The target was UPF0367 protein Npun_R4552, from Cyanobacteriota.

Target sequence: MFTIDLSIRNTAFPISVQRKSAEDAEAVYQLILAAIRSGNPDIVELKCEGKTEKKIAVRASEISGVQIVQKDGTTPGGGRPPGFFAVAAE

Starting minibinder: SEAEADFREFLRMMREMLDSAVSSGAIEYMEYRFRGRTARFNFPPFRPGDFAAGRRFFRAQAREMRRFLAAEAQ

Backbone model:
């Protein structure tokens, strides 16, 4: 399982999507780089193949960086800080 | 019941999506599969960390899903 982490300009919390193959993850990585470099398209659609299959549309102008990480079997979502909604509900 | 389980699953997924959408402020929409259909959720332009806006959106979506499931369950 491969994670593509997107760094976002105005927050410390990345947006993450997961892909099953290295080849597919590399294609997504290059797609994001191209969007950052050119500013086009202005919205990038990214499929996530993790626990819940979903598609995320991210504003390209907000992306400040991208990386691919292969975890040793650890699910990225499980290691995140408590969600903002959990904190705000207090 | 099946409707209650579906509603709990929806809430779990919506919290996860909104946590990302609100904290980042950079997500225009998400699509996911729910009950064999593709559902799209268009997010307002959240300012990063605007939890009040996120809670309002969450409650509205939860209300709509509850109505939908109630109508189907008869």
């Amino acid at each position: 399982m491969f994670t593509i982490d997107l760094s976002i300009r105005n927050t410390a919390f990345p947006i993450s999507v997961q892909r099953k193959s290295a080849e597919d993850a590399e294609a997504v990585y290059q797609l994001i780089l191209a969007a950052i470099r050119s500013g086009n398209p202005d919205i990038v659609e990214l499929k996530c193949e993790g626990k819940t299959e979903k598609k995320i549309a991210v504003r390209a102008s907000e992306i400040s960086g991208v990386q691919i990480v292969q975890k040793d079997g650890t699910t990225p979502g499980g290691g995140r800080p408590p969600g903002f909604f959990a904190v705000a509900a207090e | 019941s099946e409707a209650e389980a579906d509603f709990r699953e929806f809430l779990r997924m919506m919290r996860e999506m909104l946590d990302s959408a609100v904290s980042s402020g950079a997500i225009e929409y998400m699509e996911y599969r729910f009950r064999g259909r593709t559902a799209r959720f268009n997010f307002p332009p959240f300012r990063p960390g605007d939890f009040a806006a996120g809670r309002r959106f969450f409650r509205a979506q939860a209300r709509e899903m509850r109505r939908f499931l109630a109508a189907e369950a008869q």

All structures and binding outcomes here were computed predictions, and none was measured.

The first mutant changed binder Asp6 to Val, after which the target was predicted to be bound better than by the starting design. Asp6, in the first helix, had no lasting contact, and Val6 only grazed target Thr52, too little to explain the gain. Elsewhere, binder Glu9 gained a salt bridge to target Lys54 and binder Arg33 a backbone hydrogen bond to target Glu53, while binder Ser23 and Ser24 lost contacts with target Thr11, Phe13 and Ile15. This mutant became the baseline.

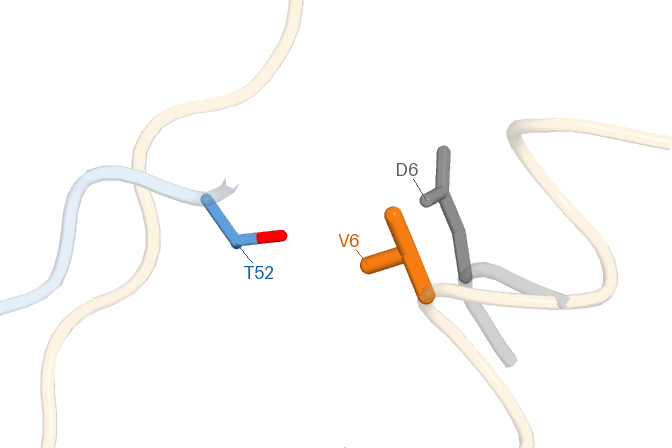
Asp6 to Val near target Thr52, with the old binder laid onto the new pose, the old side chain gray, the new one orange and the target blue. These views use one predicted model apiece and draw its polar contacts as dashes; the text counts only contacts that most of the models share.

Binder Tyr32 to Glu was expected to leave the binder far less able to bind the target. Tyr32, on the first strand, had rested against target Thr52 and Lys54, and the mutant could not be placed reliably. Glutamate could in principle pair with the lysine, but the ring's broad packing surface probably mattered more. The baseline kept Tyr32.

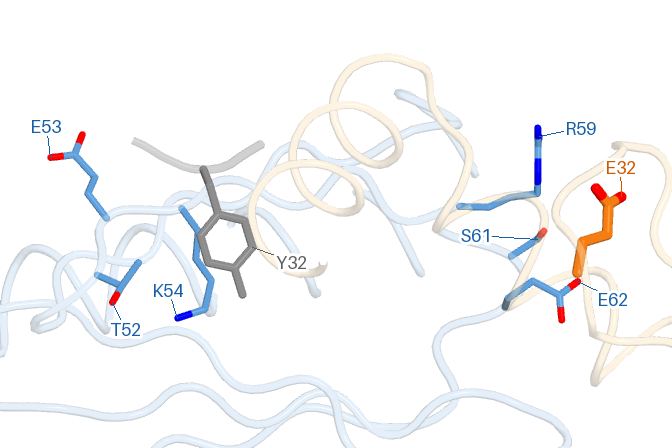
Tyr32 to Glu, laid onto the earlier pose near target Thr52, Glu53 and Lys54.

In the mutant with binder Ser24 to Asn and Gly25 to Trp, the modelled hold on the target was much weaker. At the turn out of the first helix, Ser24 had brushed target Arg9 and Glu62, and Gly25 target Arg59. No dependable complex emerged. The turn may have needed small residues or glycine's backbone freedom, though neither replacement could be blamed alone. Both were dropped.

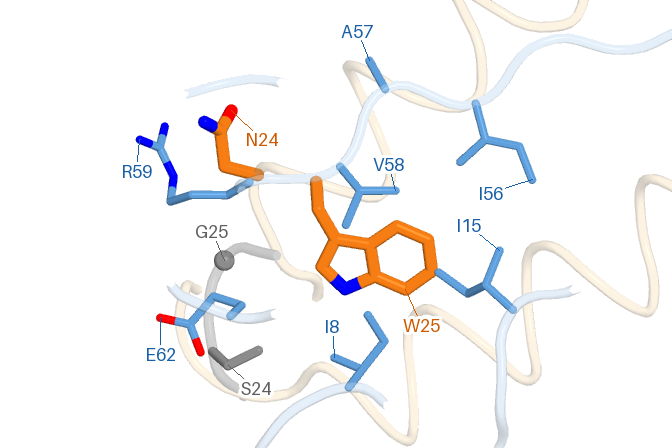
Ser24 to Asn and Gly25 to Trp, laid onto the earlier pose with target Ile8, Arg59 and Glu62.

Following binder Glu28 to Ala and Tyr29 to Asn, the target was predicted to be bound far worse than by the baseline. Both strand residues had paired their backbones with target Ala57. Glu28 had also formed a salt bridge with target Arg59, while Tyr29 hydrogen-bonded to target Glu45 and lay against target Lys55. The mutant's position was uncertain, suggesting that strand pairing needed support from at least one of these side chains. The baseline stood.

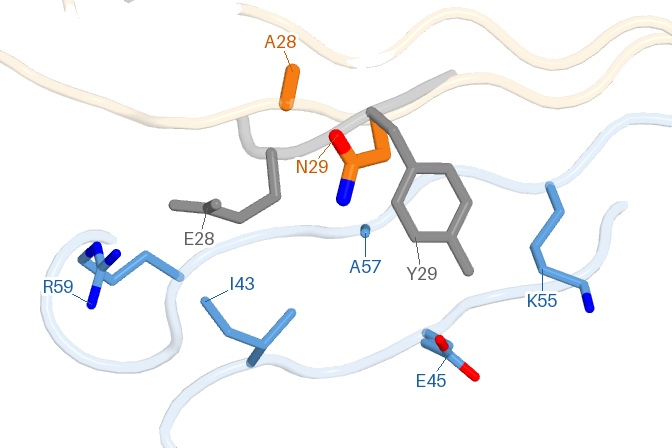
Glu28 to Ala and Tyr29 to Asn, laid onto the earlier pose with target Glu45, Ala57 and Arg59.

Binder Glu28 to Asp was expected to leave the binder about as able to bind the target. Though shorter, aspartate preserved the packing against target Ile43 and Ala57, the backbone pairing and the salt bridge to target Arg59. Binder Gly25 also gained a hydrogen bond to that arginine. Either acid apparently served, and the baseline retained Glu28.

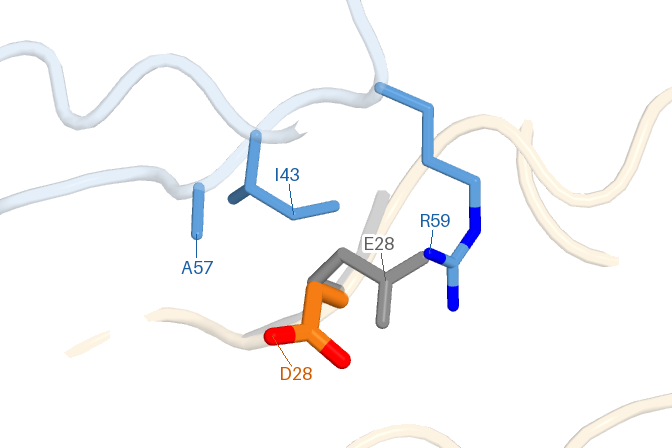
Glu28 to Asp beside target Ile43, Ala57 and Arg59, with the old binder laid onto the new pose.

With binder Ala26 to Thr, the computed hold on the target was far weaker. Ala26, in the loop before the strand, had shared a backbone hydrogen bond with target Arg59 and nestled against target Glu62. The mutant gave no trustworthy arrangement. Threonine branches close to the backbone and carries a hydroxyl, and either feature may have suited this loop poorly. Ala26 stayed.

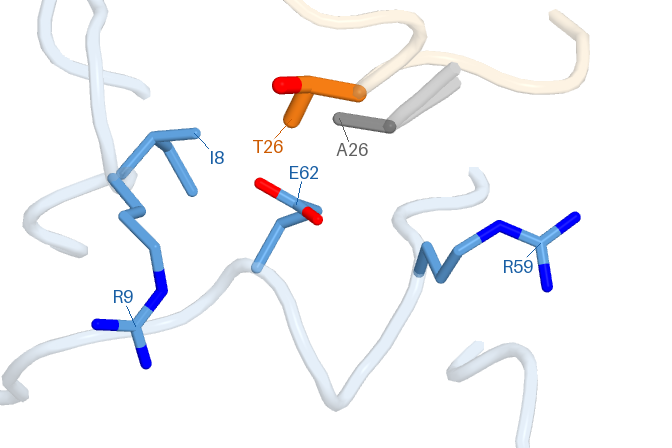
Ala26 to Thr with target Ile8, Arg9, Arg59 and Glu62.

Following binder Met13 to Asp and Ser23 to Lys, both in the first helix, the target was predicted to be bound better than by the baseline. Met13 had simply leaned on target Lys54, whereas Asp13 formed a salt bridge with it and touched target Phe84. Ser23 had lacked a steady partner, and Lys23 only skimmed target Asn10. The charge pair was a plausible cause, although this mutant did not separate the replacements. Both entered the baseline.

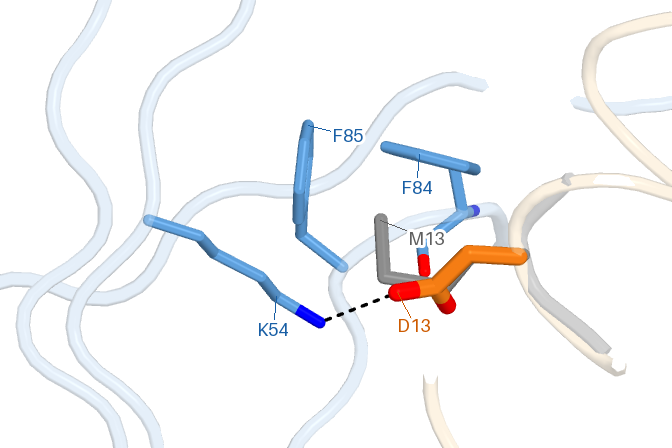
Met13 to Asp near target Lys54, Phe84 and Phe85, with the old binder laid onto the new pose.

Binder Asp13 to Leu with Tyr32 to Met was expected to leave the binder much less able to bind the target. Leu13 still touched target Lys54 but offered no opposite charge, and Met32 lay against target Thr52 instead of that lysine. Binder Glu9, Met17 and Ile27 also lost contacts. The losses around the lysine probably outweighed a new salt bridge from binder Arg33 to target Glu53. Neither replacement was kept.

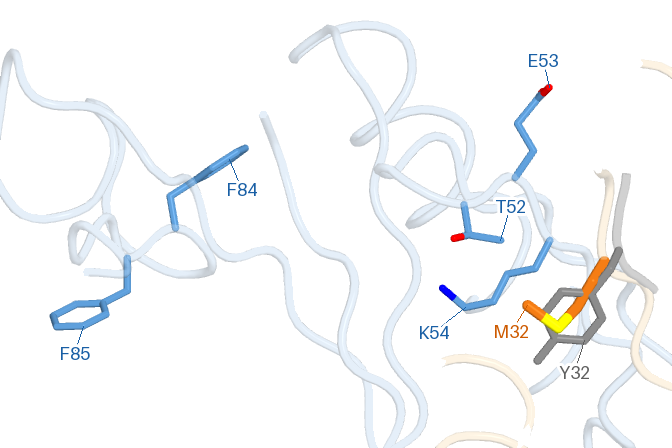
Tyr32 to Met with target Thr52, Glu53 and Lys54.

In the binder Ala26 to Ile mutant, the predicted hold on the target was weaker. Isoleucine kept alanine's contacts with target Arg59 and Glu62 and also reached target Ile8, Ile15 and Val58. Such hydrophobic packing often helps, so the contacts alone did not explain the loss. As with threonine, a larger side chain may have strained the loop. The baseline was unchanged.

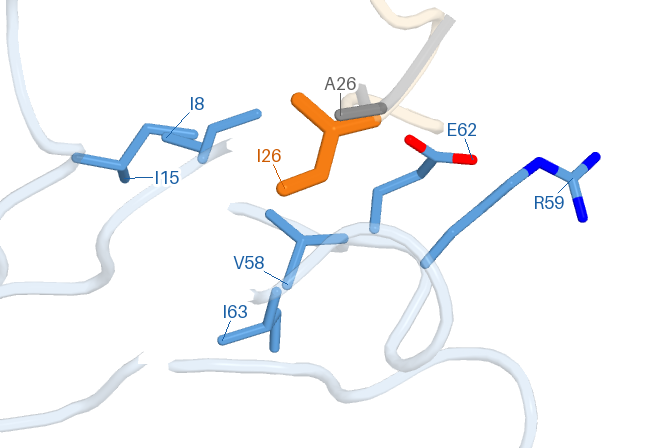
Ala26 to Ile among target Ile8, Ile15, Val58 and Glu62.

After binder Ile27 to Met in the loop and Met30 to Gln in the strand, the target was predicted to be bound worse than by the baseline. Both positions still met target Ile56, but position 30 lost target Phe84, binder Met17 lost target Ile56, and binder Arg40 came near the like-charged target Lys55. A polar amide may have suited this hydrophobic patch poorly, though the loop replacement could also have contributed. Both were set aside.

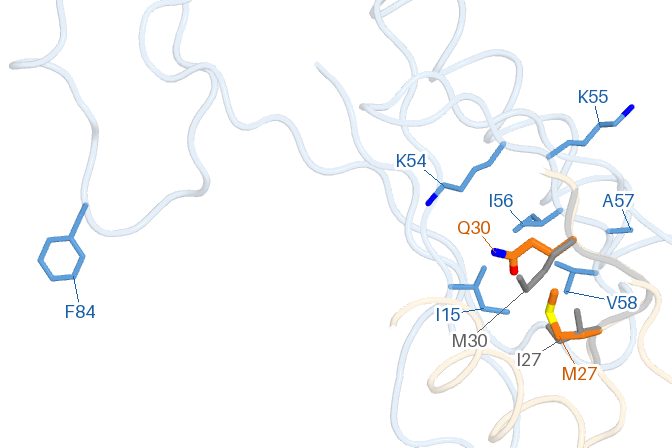
Ile27 to Met and Met30 to Gln with target Ile15, Ile56 and Phe84.

Binder Met17 to Tyr with Asp19 to Asn was expected to leave binding about the same. In the first helix, Met17 had contacted target Ile15, Ile56 and Phe84, and Asp19 had lightly touched target Phe13. Neither new residue made a persistent contact, and the contacts did not show why the lost packing cost so little. The baseline stayed as it was.

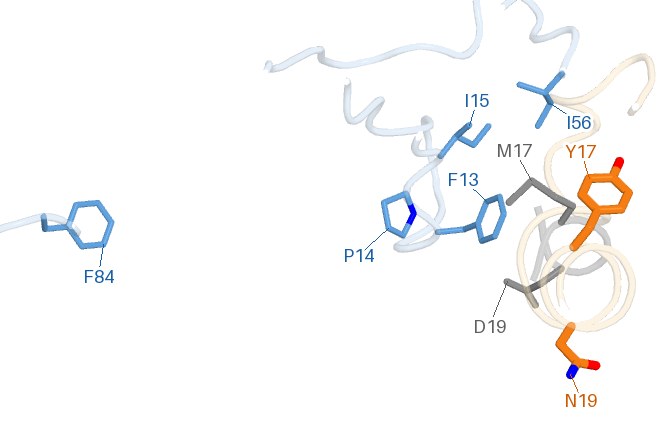
Met17 to Tyr and Asp19 to Asn with target Phe13, Ile15, Ile56 and Phe84.

In the binder Asp13 to Met mutant, the modelled hold on the target was weaker. The salt bridge to target Lys54 gave way to plain packing, and the contact with target Phe84 disappeared. Because binder Lys23 remained, this reversal isolated position 13 and suggested that an acid suited the target lysine better than a hydrophobic side chain, consistent with the leucine mutant. Asp13 was retained.

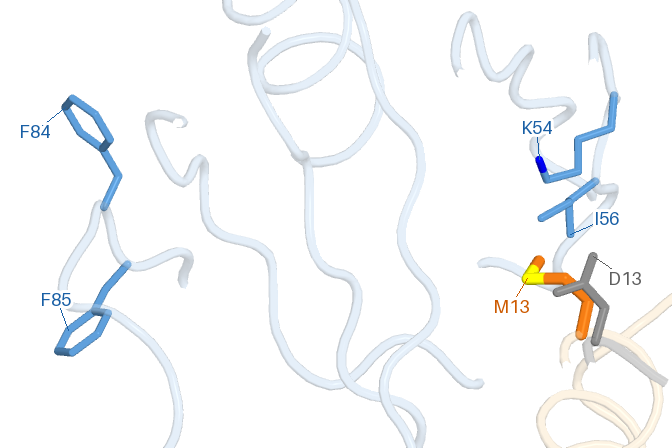
Asp13 to Met with target Lys54, Ile56 and Phe84.

Following binder Glu31 to Arg, the target was predicted to be bound worse than by the baseline. Glu31, on the strand, had held target Lys55 through a backbone hydrogen bond and a salt bridge. Arginine kept the backbone bond and paired with target Glu45, but put a positive charge beside the lysine. The switch from attraction to repulsion probably outweighed the new pairing, and Glu31 stayed.

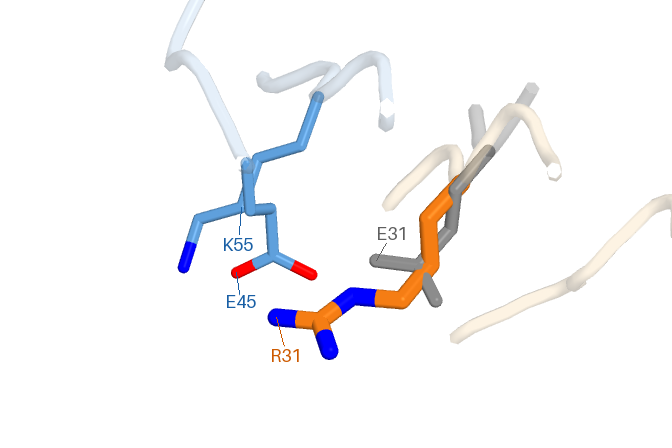
Glu31 to Arg with target Glu45 and Lys55.

Binder Glu16 to Leu with Ser20 to Ala was expected to leave the binder better able to bind the target. Glu16 had hydrogen-bonded to the backbone of target Phe84, whereas Leu16 settled against target Ile15. A helical turn away, Ser20 had grazed target Thr11 and Phe13, and Ala20 grazed target Ile8, Thr11 and Ile15. A less polar face probably suited these isoleucines, and alanine may have steadied the helix. The pair joined the baseline, their separate contributions unknown.

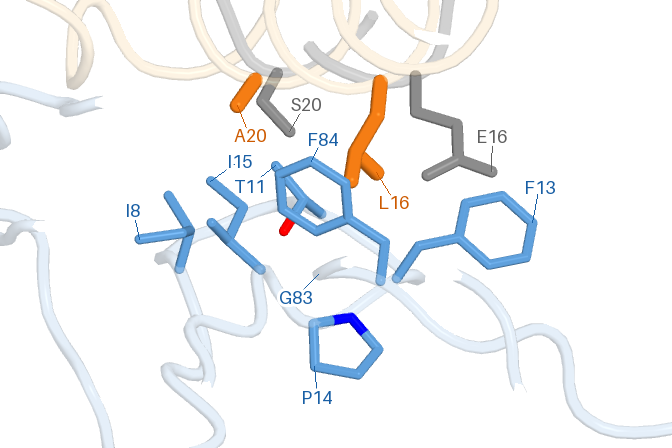
Glu16 to Leu and Ser20 to Ala with target Ile8, Thr11, Ile15 and Phe84.

In the mutant with binder Lys23 to Ser and Glu28 to Leu, the computed hold on the target was weaker. Lys23 had by now rested on target Thr11, which serine only skimmed. Leu28 kept the strand pairing and added packing against target Val58 and Arg59, but gave up the salt bridge that both acids had made. That charge may have mattered, although its effect was not isolated. Both replacements were dropped.

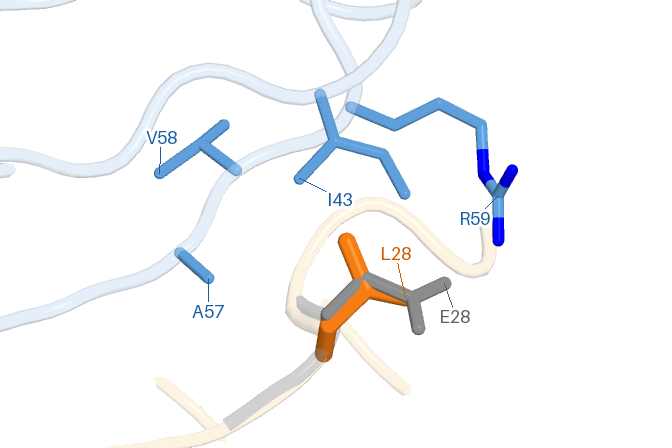
Glu28 to Leu with target Ile43, Ala57, Val58 and Arg59.

Following binder Ala26 to Trp, the target was predicted to be bound far worse than by the baseline. Tryptophan kept alanine's contacts and spread over target Ile8, Thr11, Ile15 and Val58, while binder Leu16 lost target Ile15 and binder Tyr32 lost target Thr52. The ring may have crowded the interface, in keeping with the losses for threonine and isoleucine. Ala26 remained.

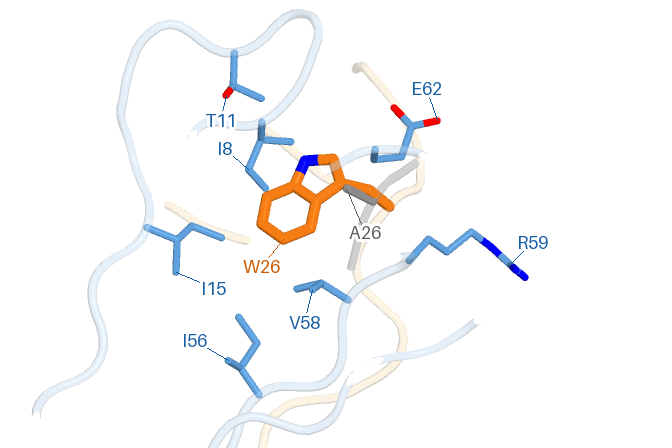
Ala26 to Trp among target Ile8, Thr11, Ile15, Val58 and Glu62.

Binder Glu9 to Ser with Ile27 to Leu was expected to leave the binder less able to bind the target. Glu9, in the first helix, had made a hydrogen bond to target Thr52 and a salt bridge to target Lys54, whereas serine only hydrogen-bonded to the lysine. Leu27 brushed target Ile15, Ala57 and Val58 as isoleucine had, and binder Leu16 traded target Ile15 for Phe85. The lost charge was a plausible cause, but the loop replacement could not be excluded. The baseline stood.

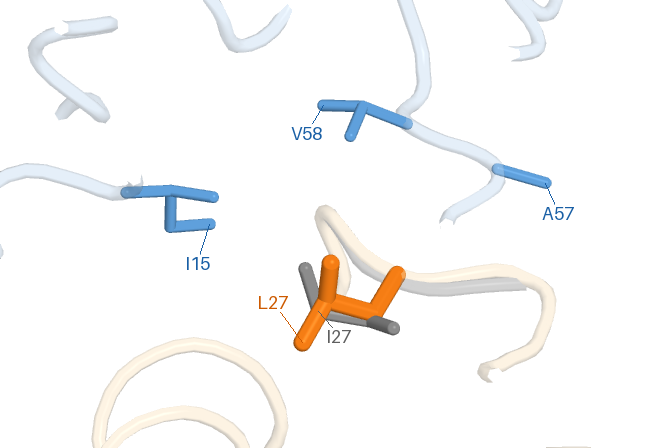
Ile27 to Leu with target Ile15, Ala57 and Val58.

The best design of the series carried Asp6 to Val, Met13 to Asp, Glu16 to Leu, Ser20 to Ala and Ser23 to Lys. It was predicted to bind far better than the start, with a confidently modelled interface.

Final minibinder: SEAEAVFREFLRDMRLMLDAAVKSGAIEYMEYRFRGRTARFNFPPFRPGDFAAGRRFFRAQAREMRRFLAAEAQ

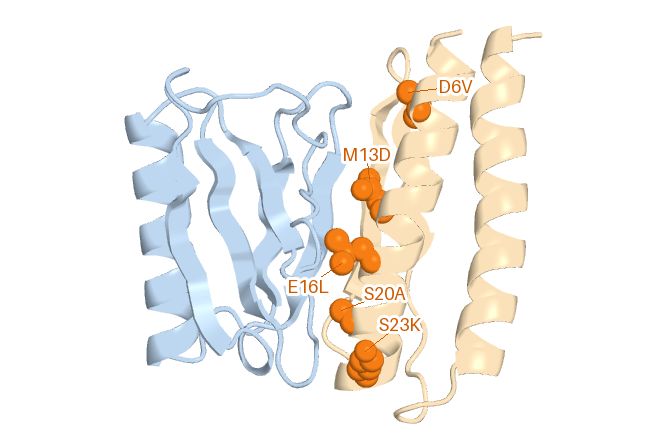
The whole final complex, with the target pale blue, the binder pale orange and the side chains that differ from the start as orange spheres.

Overall, the predictions favored a binder whose backbone, from position 26 to 33, paired along target Arg59 to Glu53, with acids facing the target's basic residues: binder Glu9 and Asp13 at target Lys54, binder Glu31 at target Lys55, and either acid at binder position 28 for target Arg59. They favored tyrosines at binder positions 29 and 32, a nonpolar Leu16, Ala20 and Met30 toward target Ile15 and Ile56, and a compact turn with Gly25 and Ala26. Binder Val6 helped without a clear contact, and several other preferences rested only on paired replacements. The predictions argued against enlarging binder Ala26 even for extra contacts, reversing the charge at binder position 31, giving up binder Tyr32, and trading the salt-bridging acids for neutral side chains.